Side-chain replacements in a nanobody designed against translation initiation factor IF-1

The starting design is a 120-residue nanobody modelled against one face of translation initiation factor IF-1. All structures, and all verdicts on whether binding strengthens, weakens or holds, are computed rather than measured.

Target sequence: MPKDDSIEVEGTVMEPLPNAMFRVVLDNGHKVLAHISGKMRMHFIRILPGDKVKVELSPYDLTRGRITYRAK

Starting nanobody: QVKLQQSGGGLVQPGGSLRLSCAASESFSSLNLMGWYRQAPGNQRELVATILSFGGTKYADSVKGRFTISRDNAKNTVYLQMNNLEPGDTAVYYCNLRVLISPTSQSDYWGQGTQVTVSS

Numbering is sequential along each chain, not by an antibody scheme. The binder's CDR2 lies across target Ile7, Val9, His30 and Leu57. CDR1 meets target His30, Pro59 and Leu62, while CDR3 follows the target loop from Pro59 to Thr63 and reaches target Leu33. Framework Tyr37 and Leu47 rest against target Tyr60 and Asp5, respectively. Each trial modifies the baseline, the leading design at that point, and is compared with it. All replacements are in the binder.

Trial 1. Gly56Ala in CDR2 and Pro103Glu in CDR3 are together expected to help. Glu103 keeps the proline's contact with target Leu33 and adds a salt bridge to target Arg23. Ala56 only grazes target Ile7 and Val9, and binder Lys58 loses contact with Ile7. The charge pair is the likelier source of the gain, although neither replacement is tested alone. Both enter the baseline.

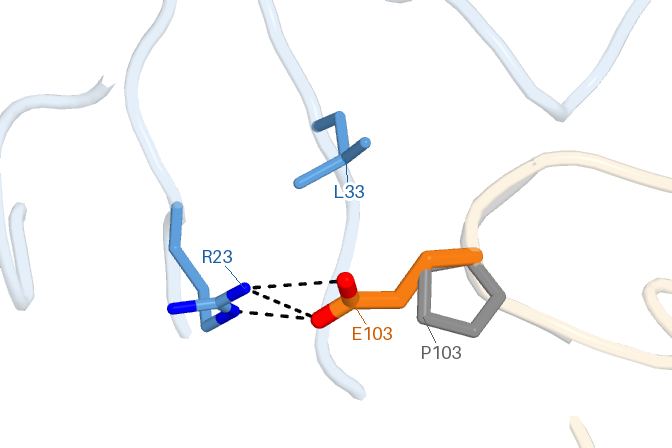
Pro103Glu beside target Arg23 and Leu33, with the old side chain gray, the new one orange and target residues blue. In every panel, a dashed line is a polar contact in that particular model; the text goes by what most predictions agree on, which may be fewer bonds.

Trial 2. With Leu31Phe in CDR1 and Leu52Gly in CDR2, predicted binding is much weaker. Glycine gives up the leucine's packing against target Ile7 and Leu57, while Phe31 leaves target His30 for Val9, Leu57 and Leu62. The binder shifts, separating its Tyr37 from target Tyr60 and its Phe54 from target Val9 and Leu26. The new ring apparently cannot make up for the emptied space. The baseline stands.

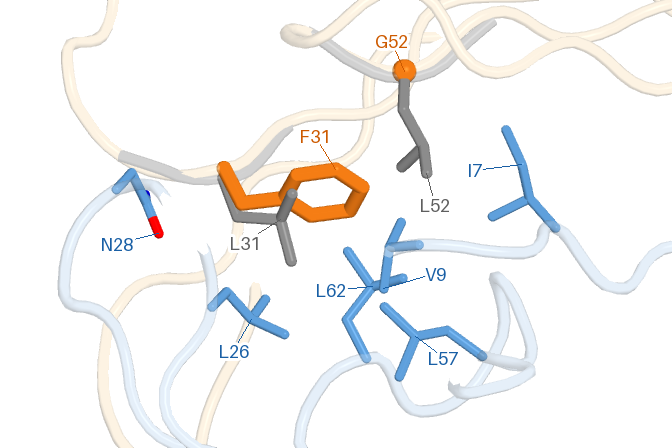
Leu31Phe and Leu52Gly near target Ile7, Val9, Leu57 and Leu62, with the old binder laid onto the new pose.

Trial 3. Ser53Asp in CDR2 is favored by the calculation. Serine hardly reaches target His30, whereas aspartate lies against it and forms a hydrogen bond, a natural pairing of carboxylate and imidazole. Binder Leu31 also gains contact with target Leu62. Asp53 is carried forward.

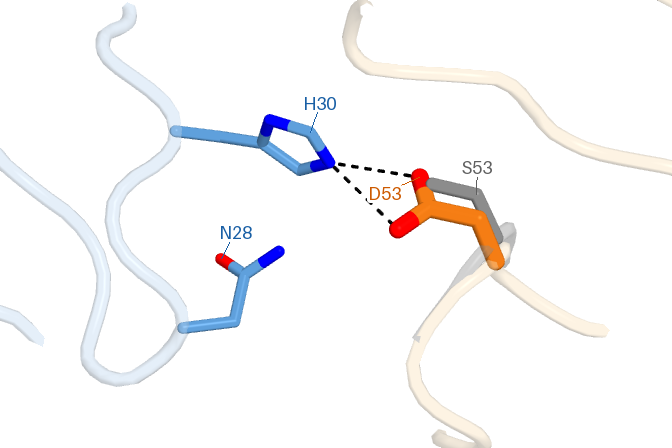
Ser53Asp beside target Asn28 and His30.

Trial 4. Leu33Phe in CDR1, Phe54Leu in CDR2 and Glu103Leu in CDR3 are computed to be strongly unfavorable as a set. Phe33 spreads from target Pro59 to Ile7, Leu57, Ser58 and Leu62, but binder Leu52 loses Ile7. Leu54 keeps target Asn28 while giving up Val9, Leu26 and His30. Leu103 makes broader contact around target Leu33 but cannot form the salt bridge to Arg23. These losses probably outweigh the added packing, and the set is discarded.

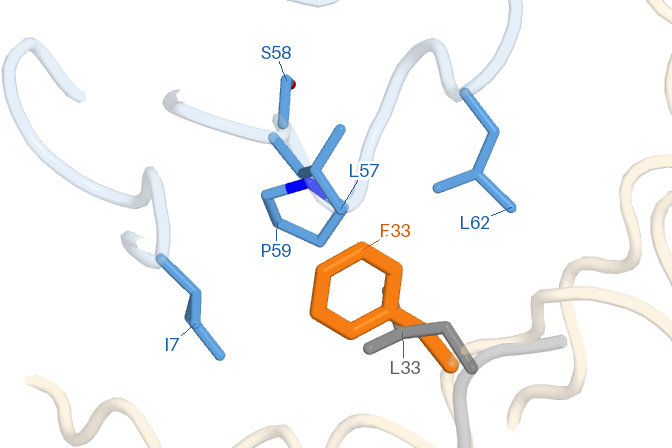
Leu33Phe among target Ile7, Leu57, Ser58, Pro59 and Leu62.

Trial 5. Predicted binding is stronger with Leu33Val in CDR1 plus Leu52Phe and Thr57Gly in CDR2. Phe52 retains target Ile7 and Leu57 and extends to Leu62, which Val33 now touches along with Pro59. Position 57 remains peripheral. Binder Leu31 gains target Leu57, Thr50 gains Pro59, and Phe54 exchanges Leu26 for Ile7. The smaller valine may leave room for the ring to fill this hydrophobic patch, though individual contributions are unresolved. All three join the baseline.

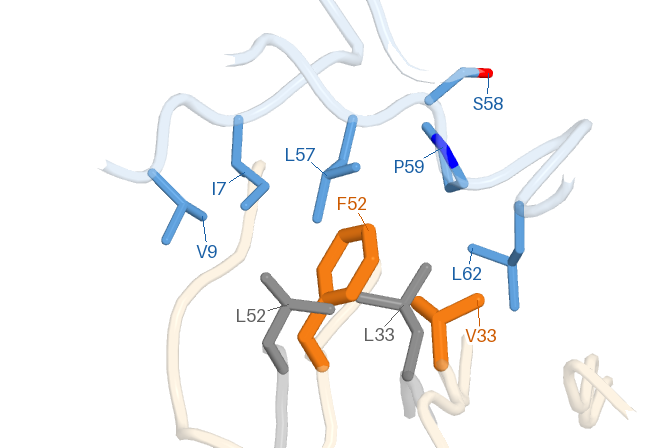
Leu52Phe and Leu33Val against target Ile7, Leu57, Pro59 and Leu62.

Trial 6. Leu100Phe in CDR3 is expected to hurt. The ring touches target Leu62 and Thr63 just as leucine does, while binder Leu31 loses target Leu57 and Gln106 loses Thr63. The extra bulk seems to disturb its neighbors without finding new partners, so Leu100 stays.

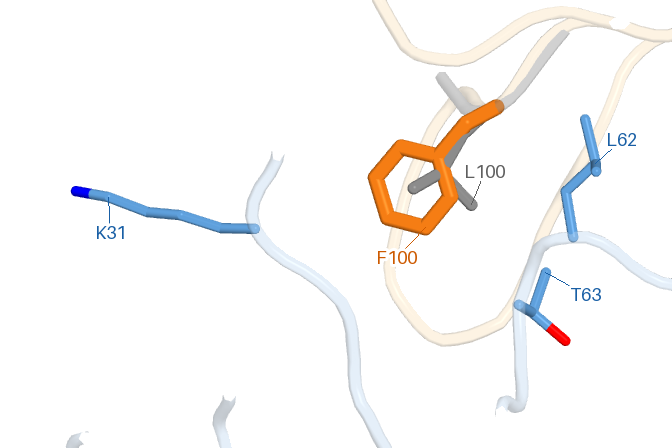
Leu100Phe near target Lys31, Leu62 and Thr63.

Trial 7. Phe52Asp in CDR2 is strongly disfavored by the calculation. The variant cannot be placed reliably on the target, so its contacts are unknown. Aspartate would remove the ring from target Ile7, Leu57 and Leu62 and put a charge among these nonpolar side chains, a plausible double cost. Phe52 is retained.

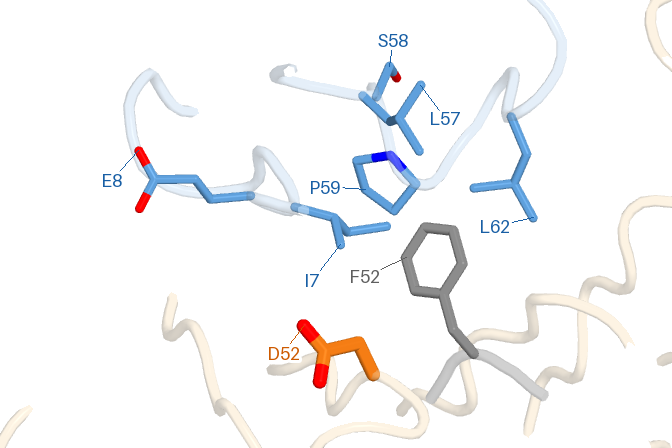
Phe52Asp near target Ile7, Leu57, Pro59 and Leu62.

Trial 8. Combining Phe52Lys, Ala56Arg and Lys58Leu in CDR2 makes predicted binding far weaker. The modelled arrangement is again too uncertain to interpret. In the baseline, Ala56 touches target Ile7, and Lys58 lies along target Asp5, Ser6 and Ile7. A charge at hydrophobic position 52 is a likely problem, but the bulky arginine and the loss of lysine beside an acidic residue may contribute. None is kept.

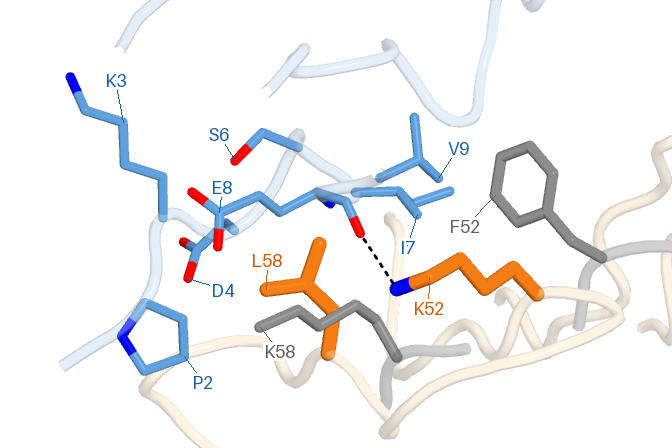
Lys58Leu and Phe52Lys with target residues including Asp4, Ser6, Ile7 and Val9.

Trial 9. Arg98Leu in CDR3 leaves predicted binding essentially unchanged. Leucine loses the arginine's hydrogen bond to the backbone of target Pro59 but preserves contact with Tyr60 and Leu62. This suggests that packing matters more here than the bond or the charge. The baseline keeps Arg98.

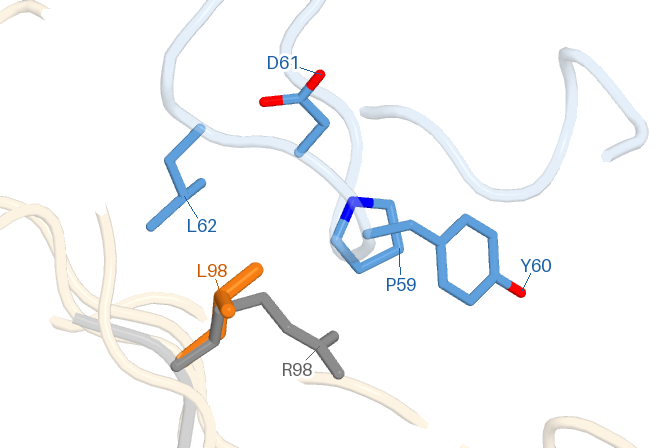
Arg98Leu beside target Pro59, Tyr60, Asp61 and Leu62.

Trial 10. Asn32Asp in CDR1 with Phe52Asp in CDR2 is expected to hurt severely. No dependable model of the complex emerges. Asn32 has only a glancing contact with target Leu62 in the baseline, and Phe52Asp alone is already strongly disfavored, so the effect of Asp32 cannot be read. The pair is dropped.

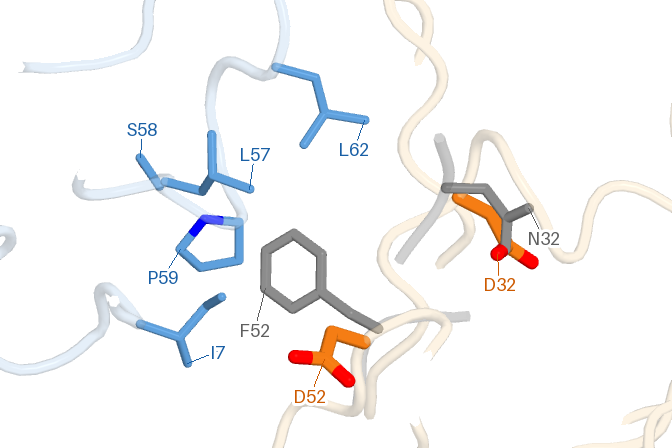
Phe52Asp and Asn32Asp near target Ile7, Leu57 and Leu62, with the variant laid onto the earlier design's pose.

Trial 11. Phe54Asn in CDR2 is computed to be unfavorable. Phenylalanine spans target Ile7, Val9, Asn28 and His30, whereas the smaller, polar asparagine merely brushes Ile7, Val9 and Asn28. Binder Phe52 gains target Pro59, but this apparently does not replace the ring's broad coverage. Phe54 remains.

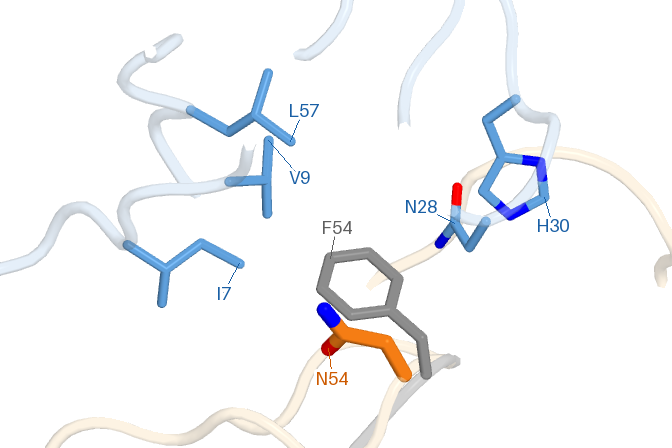
Phe54Asn among target Ile7, Val9, Asn28 and His30.

Trial 12. Val33Met in CDR1 with Gly57Leu and Lys58Thr in CDR2 gives weaker predicted binding. Met33 reaches the same target residues as valine, Pro59 and Leu62, and the new Leu57 only skims target Ile7. Thr58 keeps target Asp5 but loses Ser6 and Ile7. Binder Leu47 gains target Tyr60, while Leu31 loses target Leu57. Shortening and neutralizing position 58 may explain the decline, as may crowding at 33. The baseline is unchanged.

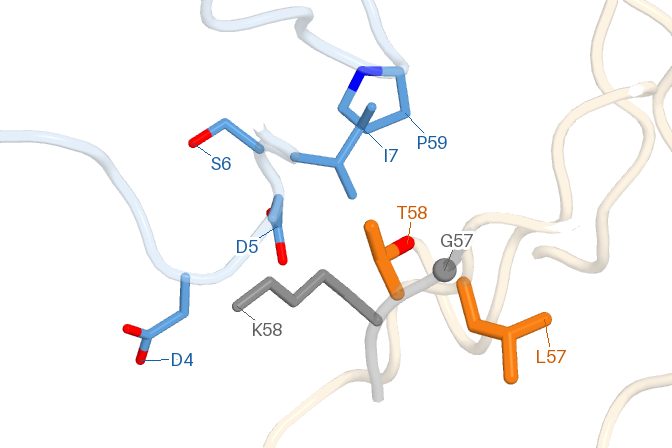
Lys58Thr and Gly57Leu near target Asp4, Asp5, Ser6 and Ile7.

Trial 13. Ser29Gly in CDR1 with Val99Ala and Gln106Ser in CDR3 is computed to be roughly neutral. Positions 29 and 99 stay at the fringes of target His30 and Leu62, respectively. Serine at 106 loses the glutamine's hydrogen bonds to the backbone of target Tyr60 and Leu62, along with its packing against Asp61 and most of that against Thr63. The contacts do not explain why this costs so little. The set is not adopted.

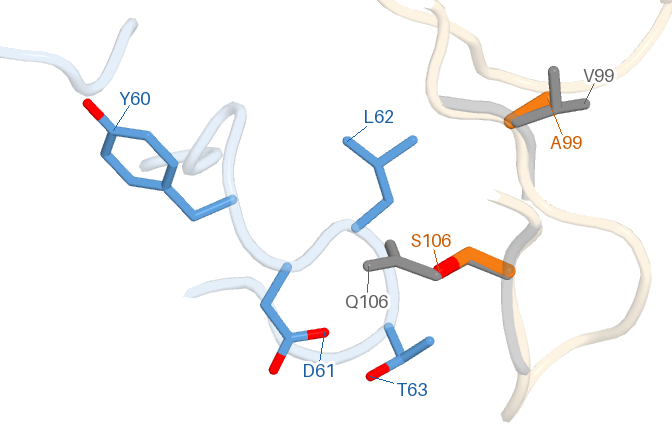
Gln106Ser and Val99Ala beside the target loop from Tyr60 to Thr63.

Trial 14. The calculation disfavors Ser30Thr in CDR1 combined with Asp53Ala and Phe54Leu in CDR2. Thr30, like serine, is marginal to target His30. Ala53 cannot hydrogen-bond to that histidine, and Leu54 keeps target Val9 and Asn28 but trades Ile7 and His30 for Leu26. Gains elsewhere, including a backbone hydrogen bond from binder Ser29 to His30, seem insufficient to offset the CDR2 losses. The baseline holds.

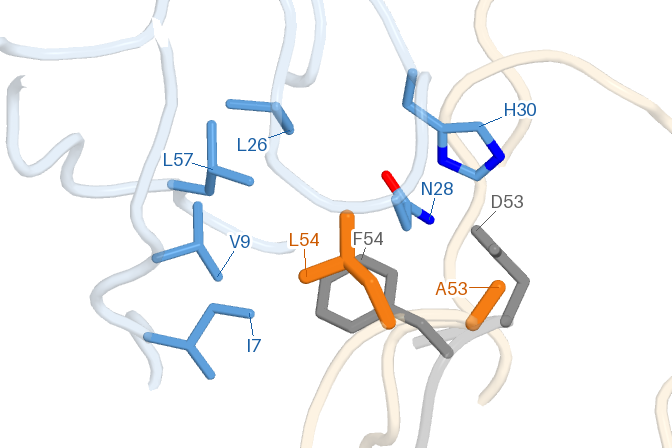
Phe54Leu and Asp53Ala near target Ile7, Val9, Leu26, Asn28 and His30.

Trial 15. Ser29Arg in CDR1 and Asp53Asn in CDR2 make little difference to predicted binding. Arg29 scarcely meets target His30, while Asn53 preserves the hydrogen bond to it. Some packing lapses, including that of binder Phe54 with His30 and Lys58 with target Ile7. Position 53 thus appears to need a hydrogen-bonding group more than a negative charge. Neither replacement is carried forward.

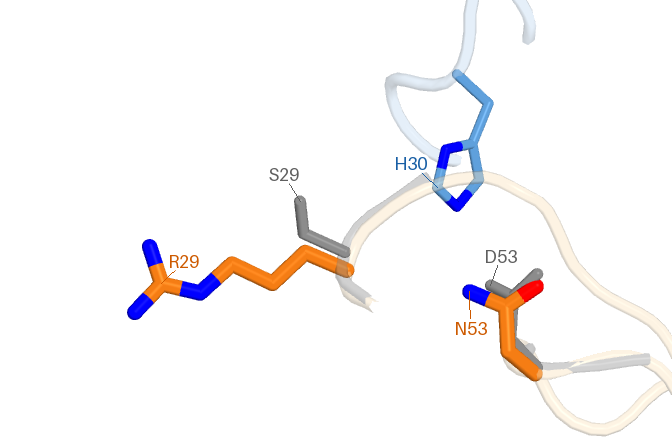
Asp53Asn and Ser29Arg beside target His30.

Trial 16. Ser29Tyr in CDR1 is expected neither to help nor to hurt. Tyrosine makes no more contact with target His30 than serine does, consistent with a position largely outside the interface. Ser29 stays.

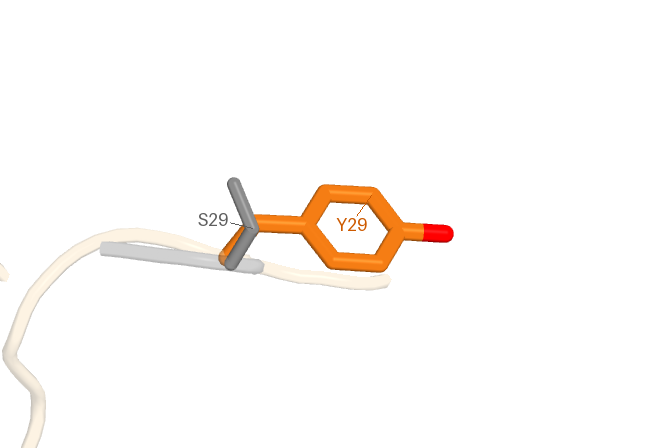
Ser29Tyr, with no target residue close enough to be drawn.

The best design overall is the baseline from trial 5, carrying Leu33Val, Leu52Phe, Ser53Asp, Gly56Ala, Thr57Gly and Pro103Glu. Its interface is modelled with confidence, and its predicted binding is much stronger than that of the start.

Final nanobody: QVKLQQSGGGLVQPGGSLRLSCAASESFSSLNVMGWYRQAPGNQRELVATIFDFGAGKYADSVKGRFTISRDNAKNTVYLQMNNLEPGDTAVYYCNLRVLISETSQSDYWGQGTQVTVSS

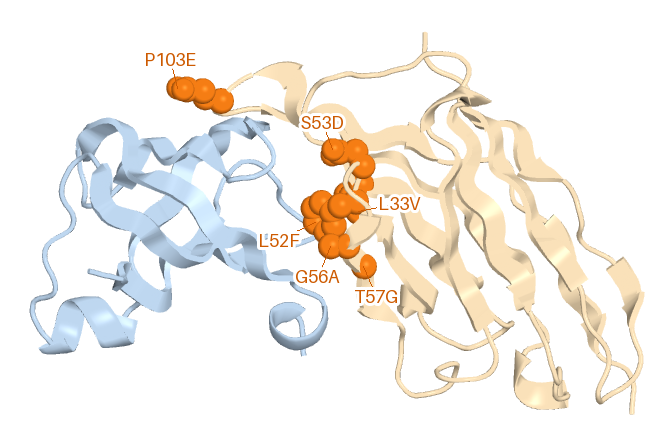
The final complex, with the target pale blue, the binder pale orange and side chains that differ from the start shown as orange spheres.

Against this target, the predictions favor close hydrophobic coverage of Ile7, Val9, Leu57, Pro59 and Leu62. Phenylalanines at binder positions 52 and 54 carry much of it, supported by aliphatic Leu31, Val33 and Leu100. Around this patch they favor aspartate or asparagine at 53 to hydrogen-bond with target His30 and, on evidence from combined replacements, glutamate at 103 facing target Arg23 and lysine at 58 beside target Asp5. Position 29 tolerates varied side chains, and the hydrogen bonds from 98 and 106 appear dispensable when lost separately. The predictions argue against charge or glycine at 52, smaller side chains at 54 and an aromatic ring at 100, and, less certainly, against extra bulk at 31 and 33.